# Side-chain replacements in a minibinder against a DUF1255 family protein

The target was a DUF1255 family protein from Bacteroidota.

Target sequence: MFKLRRYHGDRVQSLTYEQNGEAASVGIMSPGEYEFGAMEKETTTVCSGEIAVKVGNETEWKTYKKGETFVVPSHTNFKMKVTGMSTYFCKYGE

Starting minibinder sequence: MLSEEERREMGEVLYAMLKTIGDDEDALRIIARGLFGVDESDEEAMQQQIARLRRLVPEYAEAFRELFQ

The two are predicted to dock like this:
């Protein structure tokens, strides 16, 4: 079943679903800086645009572009910063 | 079952994503793999889903019924 999730108003919107028993989402981010928490490990691939990320207690932004993937461990907070409209695909779990 | 409003809202999000992606086939492949589970090695299936995604911009949320059931 698909669910629409909105974060920070409607600046981050995602369609979340299950595929073969695995949780996944696709989403779009408007320019801004956002903070999230990962309950399960999150593996995110940038589809278009650029997403800067700080995972956990990291102090440096790491920027990911189309086709690049970043991982947030389970039970870990992270920040995302985008300067243009960006899209992504995310898988959840180990 | 999703309500009509829920389907419309989900369609609008996917539409916004596809407008942002444009004709970028590399980006469309990532979305097709994510949404439809298409194996990257199955080029025929991949191209079918890319064509489907390209058509969604002019089409209504009805095209999402198969996806969001």
């Amino acid at each position: 079943m698909f669910k629409l999730r909105r974060y920070h108003g409607d600046r981050v919107q995602s369609l979340t679903y299950e595929q073969n028993g695995e949780a996944a989402s696709v989403g779009i981010m408007s320019p801004g800086e956002y903070e999230f928490g990962a309950m399960e490990k999150e593996t995110t691939t940038v589809c278009s645009g650029e997403i800067a990320v700080k995972v956990g207690n990291e102090t440096e932004w790491k920027t990911y572009k189309k086709g690049e993937t970043f991982v947030v461990p389970s039970h870990t907070n992270f920040k995302m910063k985008v300067t243009g409209m960006s899209t992504y695909f995310c898988k959840y779990g180990e | 079952m999703l309500s009509e409003e829920e389907r419309r809202e989900m369609g609008e999000v996917l539409y916004a994503m596809l407008k942002t992606i444009g004709d970028d086939e590399d980006a469309l492949r990532i979305i097709a793999r994510g949404l439809f589970g298409v194996d990257e090695s199955d080029e025929e299936a991949m191209q079918q889903q890319i064509a489907r995604l390209r058509r969604l911009v002019p089409e209504y949320a009805e095209a999402f019924r198969e996806l969001f059931q």

Every structure described here was predicted, and every change in binding was computed from those structures rather than measured.

## L2M, V13L, Q49K and R54K

The first mutant combined L2M, V13L, Q49K and R54K, and computed binding went down. In binder helix 1, V13 had rested against target Q13 and L15; leucine also reached target L4, S14 and I28. The other new residues made no steady contact. The wider footprint did not explain the decline, and the starting design remained the incumbent.

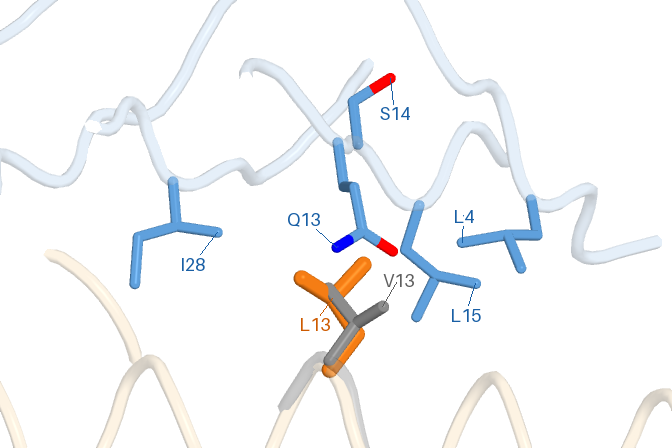
V13L, with the old side chain gray, the new one orange, and target L4, Q13, S14, L15 and I28 blue. Dashes in these pictures mark polar contacts in a single prediction; only those that persist from model to model count as bonds in the text.

## M17T

M17T sent computed binding sharply down. The helix 1 methionine had lain across target strand residues V26, G27, I28 and T87, whereas the mutant could not be placed with confidence. A short, branched, polar threonine probably could not cover this largely nonpolar patch.

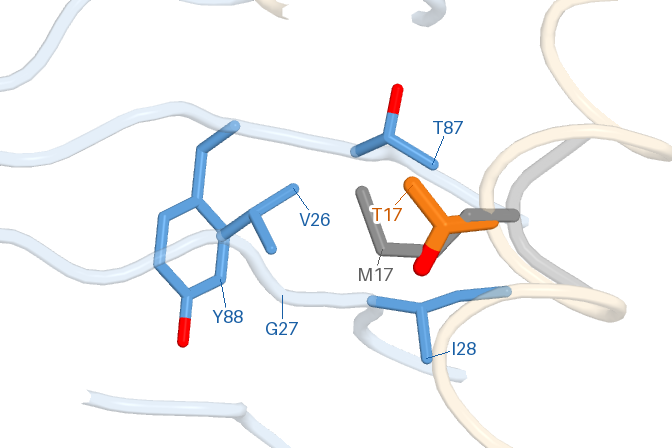
M17T beside target V26, G27, I28, T87 and Y88.

## D26S

With D26S, computed binding fell steeply. D26, in binder helix 2, had formed a salt bridge with K66 in a target loop, and no reliable complex emerged for the mutant. Serine is shorter and uncharged, suggesting that the charge pair helped to position the binder.

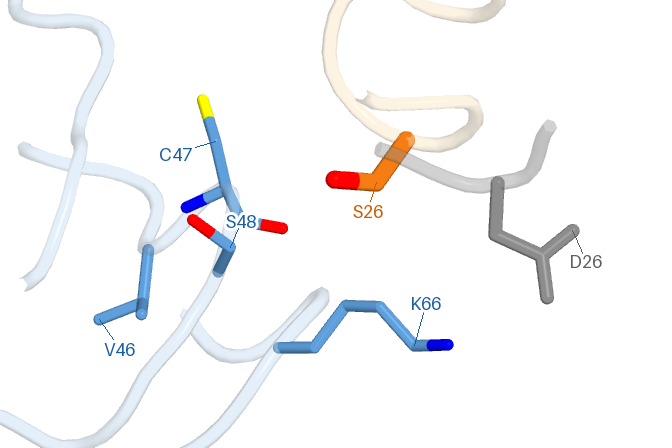
D26S laid onto the earlier design's pose, near target V46, C47, S48 and K66.

## L14D

The replacement L14D caused a large drop in computed binding. L14 in helix 1 had only grazed target L15, yet the mutant had no dependable bound position. Aspartate may have put a charge where the binder needed hydrophobic packing, possibly within its own core.

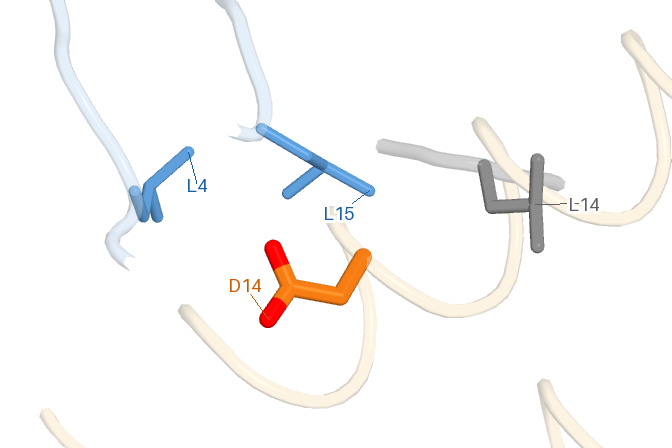
L14D superimposed on the earlier design's pose, with target L4 and L15.

## M10L

Computed binding went far down with M10L. From helix 1, methionine had touched target F2, K3, L4 and L15; with leucine, the docking became uncertain. Hydrophobicity alone seemed insufficient, perhaps because branched leucine could not follow the path of a slender, flexible methionine.

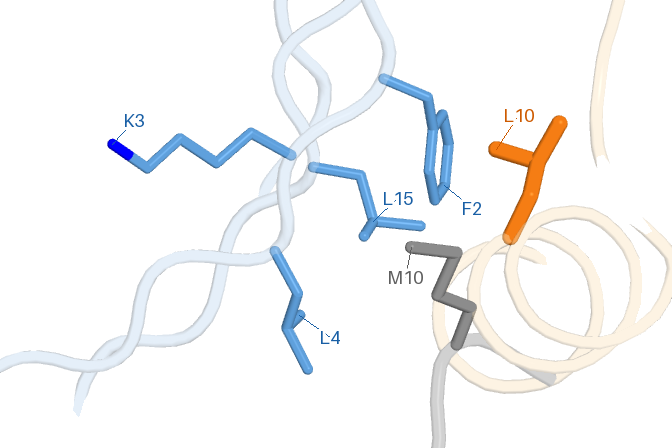
M10L among target F2, K3, L4 and L15.

## M17L

M17L lowered computed binding. Leucine kept the contacts with target V26, G27 and T87 but lost the one with I28. The penalty was milder than for threonine, consistent with a site that rewarded both nonpolar character and methionine's reach.

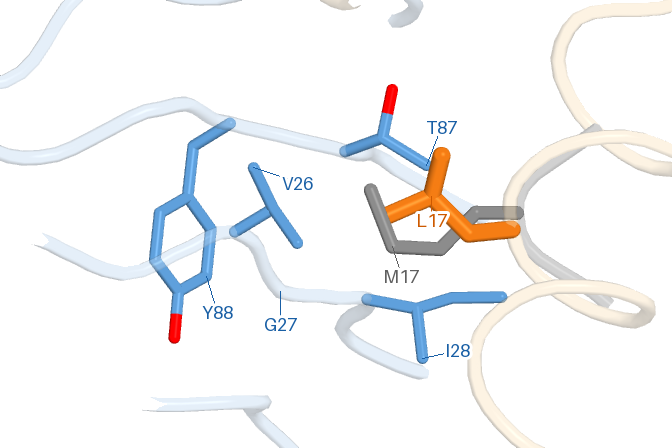
M17L facing target V26, G27, I28, T87 and Y88.

## V13I, A16M, A27V and I31L

Together, V13I, A16M, A27V and I31L drove computed binding far down. Binder V13 had met target Q13 and L15, and binder I31 had met target V26 and C47. A16 had brushed target I28, as A27 had target C47 and K66. Enlarging the alanines may have crowded the interface, but the mutant's placement was unreliable and no replacement could be singled out.

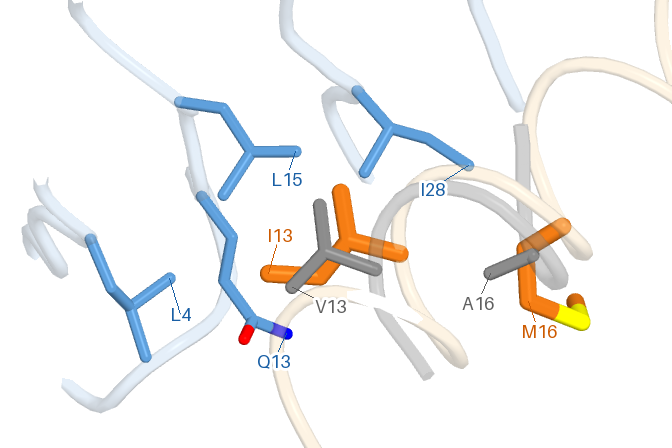
V13I and A16M with target L4, Q13, L15 and I28.

## I30Q, G34V, L35F and A63V

A mutant carrying I30Q, G34V, L35F and A63V showed much lower computed binding. In helix 2, I30 had contacted target T45 and C47, while the G34 backbone had hydrogen-bonded to target Y17 and Q19. Binder L35 had nestled against target F2, Y17 and V26, with a backbone hydrogen bond to Q19; binder A63 had no steady contact. No trustworthy complex was obtained, possibly because of added polarity or bulk along helix 2.

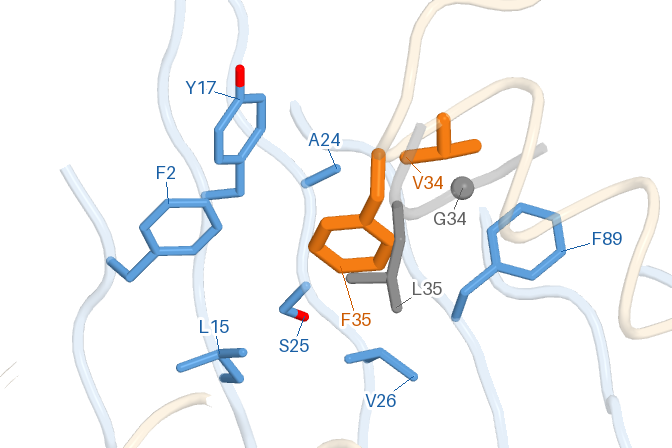
L35F and G34V near target residues including F2, Y17, V26 and F89.

## M10P

M10P cut computed binding severely. Proline retained target L15 but gave up F2, K3 and L4, and binder L35 lost its backbone hydrogen bond to target Q19. As with leucine, a poorer fit than methionine's was likely, and proline may also have distorted helix 1.

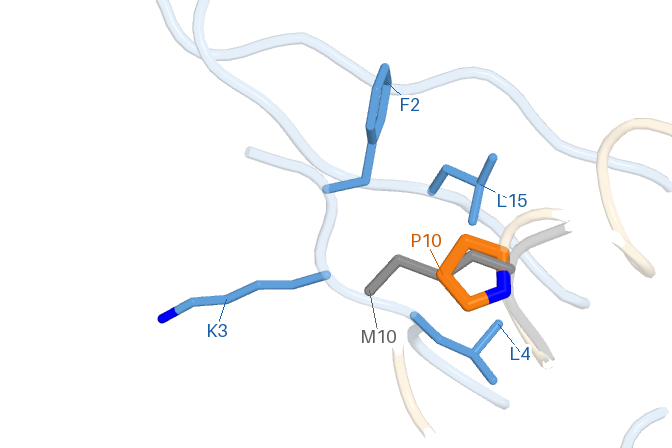
M10P beside target F2, K3, L4 and L15.

## I31L

On its own, I31L raised computed binding, and this mutant became the incumbent. Isoleucine had touched target V26 and C47 from helix 2, whereas leucine touched only V26. Binder I30 also lost target T45, and binder L35 lost target V26. These losses did not explain the gain, although leucine's greater preference for helices might have contributed. The earlier decline involving I31L therefore probably depended on the accompanying replacements.

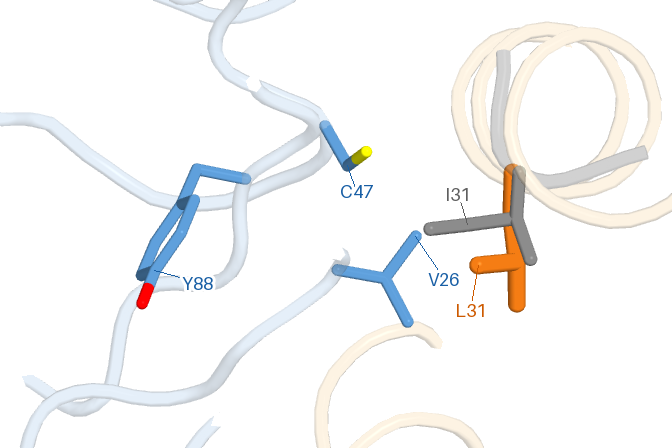
I31L with target V26, C47 and Y88.

## G34V

When G34V was added to the new incumbent, computed binding plunged. The glycine backbone had hydrogen-bonded to target Y17 and Q19, and the mutant found no convincing position. Having no side chain probably let helix 2 approach the target more closely than valine allowed.

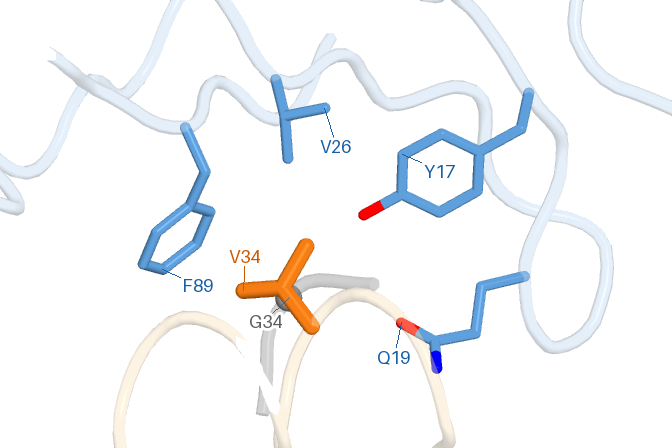
G34V near target Y17, Q19, V26 and F89.

## Q48R

Q48R left computed binding essentially unchanged and was not kept. Neither residue at this helix 3 position engaged the target steadily. Binder F68 lost its contacts with target F2 and L15 at no evident cost, suggesting that they were secondary.

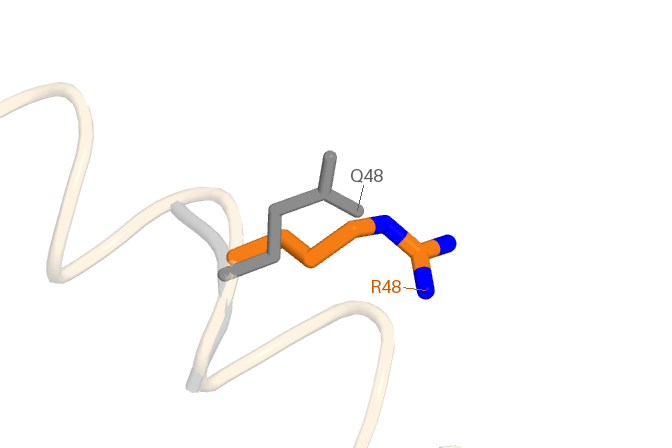
Q48R, with no target residue close enough to be drawn.

## I21F and I30V

Pairing I21F with I30V brought computed binding down markedly. Binder I21 had skimmed target S48 and T87, and binder I30 had leaned on target C47. The mutant could not be docked reliably; either crowding by phenylalanine or the shorter reach of valine could have been responsible.

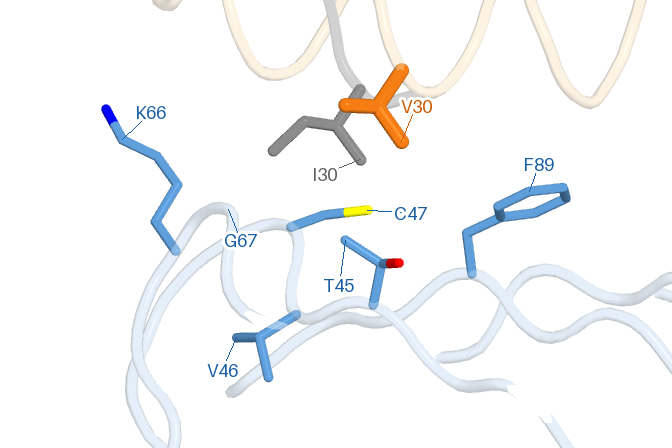
I30V with target T45, V46, C47, K66, G67 and F89.

## V57A and Y60S

With V57A and Y60S, computed binding went up, and both joined I31L in the incumbent. Neither position 57 in helix 3 nor position 60 in the following loop held a steady target contact, before or after. The smaller side chains may have altered the binder's own packing, but their effects were not separated.

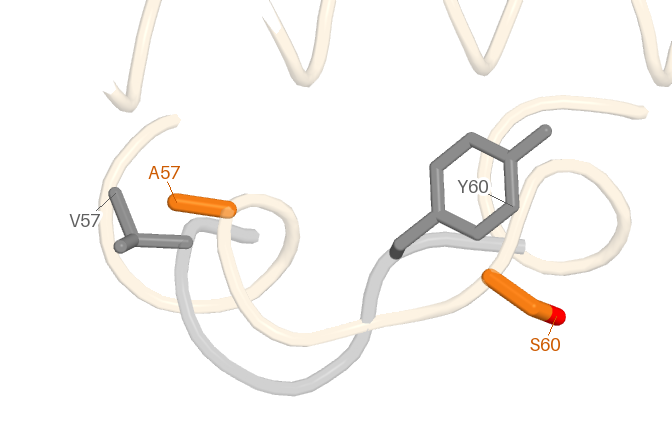
V57A and Y60S, with no target residue near enough to show.

## A32V, A45L, Q48R and P58R

The combination of A32V, A45L, Q48R and P58R increased computed binding, and all four entered the incumbent. Position 32 lay in helix 2 and the others in helix 3, none in steady contact with the target. Elsewhere, binder L14 now settled against target L15, hinting at an indirect adjustment of the fit. Q48R had been neutral alone, so it was unlikely to be the sole cause.

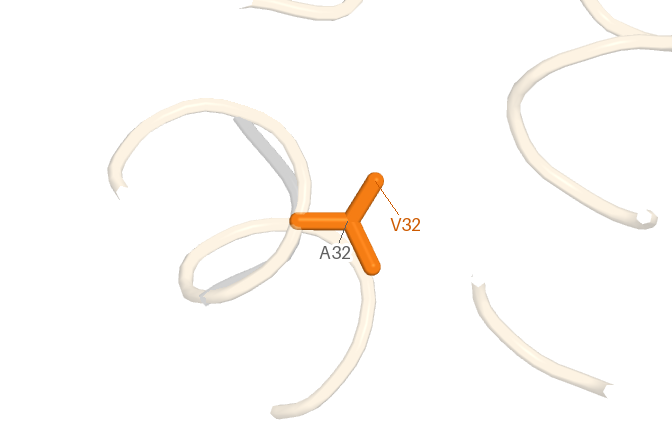
A32V, with no target residue within drawing range.

## V13F, M17H, I30L and L67K

After V13F, M17H, I30L and L67K, computed binding was far lower. Phenylalanine kept target Q13 and L15 and spread onto L4, S14, V26, G27 and I28, while histidine lost target V26 and G27, keeping I28 and T87. Binder L30 reached target K66 and G67 as well as C47, and binder position 67 lost a glancing contact with target F2.

Binder E9 also lost its contact with target L4 and its salt bridge to target R6, and binder M10 lost target K3. The bulky ring may have displaced its helix 1 neighbours, though the polar histidine or the other replacements could also have contributed.

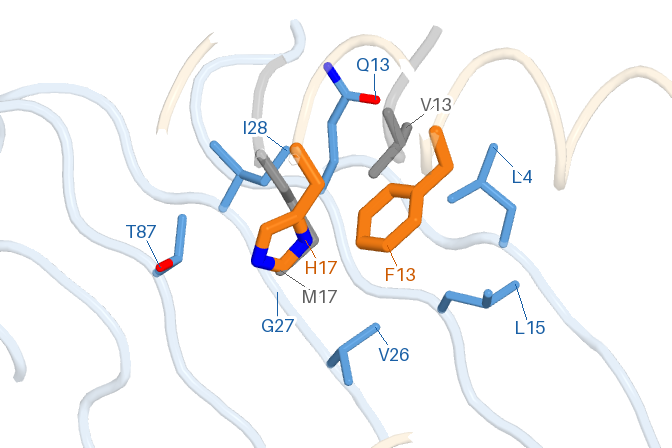
V13F and M17H against target L4, Q13, L15, V26, G27, I28 and T87.

## M10G, M17L, G34A and L35F

Combining M10G, M17L, G34A and L35F took computed binding steeply down, leaving the bound arrangement unresolved. Glycine removed the side chain that had met target F2, K3, L4 and L15, and M17L alone had already forfeited target I28. Alanine added bulk near target Y17 and Q19, as did phenylalanine where binder L35 had touched target F2 and Y17. Any of these could have contributed.

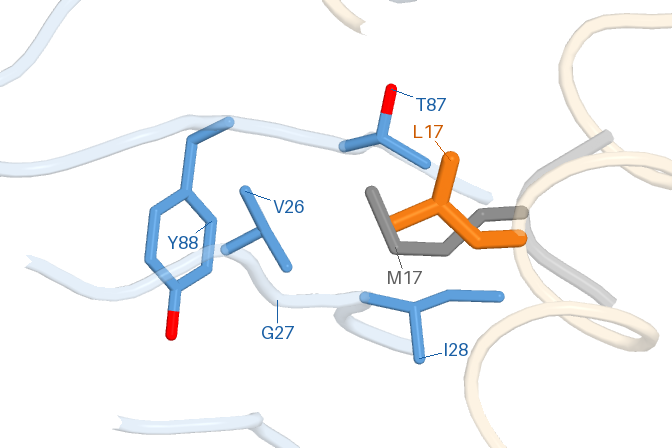
M17L alongside target V26, G27, I28, T87 and Y88.

## What the predictions favored

The best design carried I31L, A32V, A45L, Q48R, V57A, P58R and Y60S. Its computed binding was far above that of the starting design, and its interface was confidently predicted.

Final sequence: MLSEEERREMGEVLYAMLKTIGDDEDALRILVRGLFGVDESDEELMQRQIARLRRLARESAEAFRELFQ

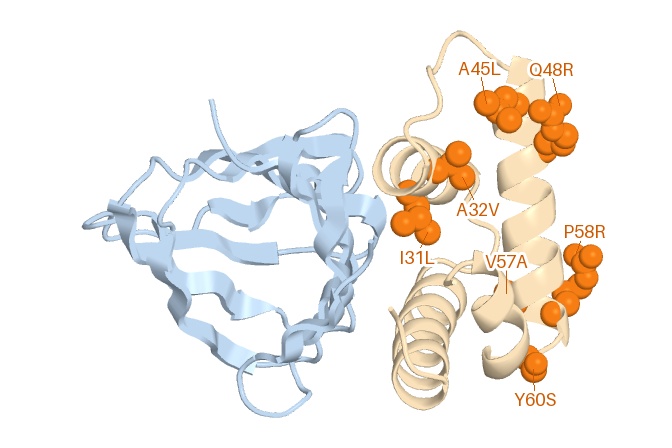
The final complex, with the target pale blue, the binder pale orange and side chains that differ from the start as orange spheres.

The predictions favored a largely nonpolar binder face laid across the target's strands. On helix 1, this meant long, flexible methionines: M10 against target F2, K3, L4 and L15, and M17 against target V26, G27, I28 and T87. Between them, binder V13 and L14 covered target L15. On helix 2, the preferred residues were an acidic D26 opposite target K66, leucine at 31 against target V26, and glycine at 34 beside target Y17 and Q19.

Binder I30 and L35 added nonpolar contacts, but like V13 they were never varied alone. The salt bridges from binder E9 to target R6 and from binder D24 to target K66 were not directly tested.

The models disfavored shortening or branching either methionine, removing the charge at binder position 26, introducing one at 14, or adding bulk at 34. Wider contact did not guarantee better computed binding. The gains came from one conservative interface replacement and from grouped changes away from the target that left the central contacts in place.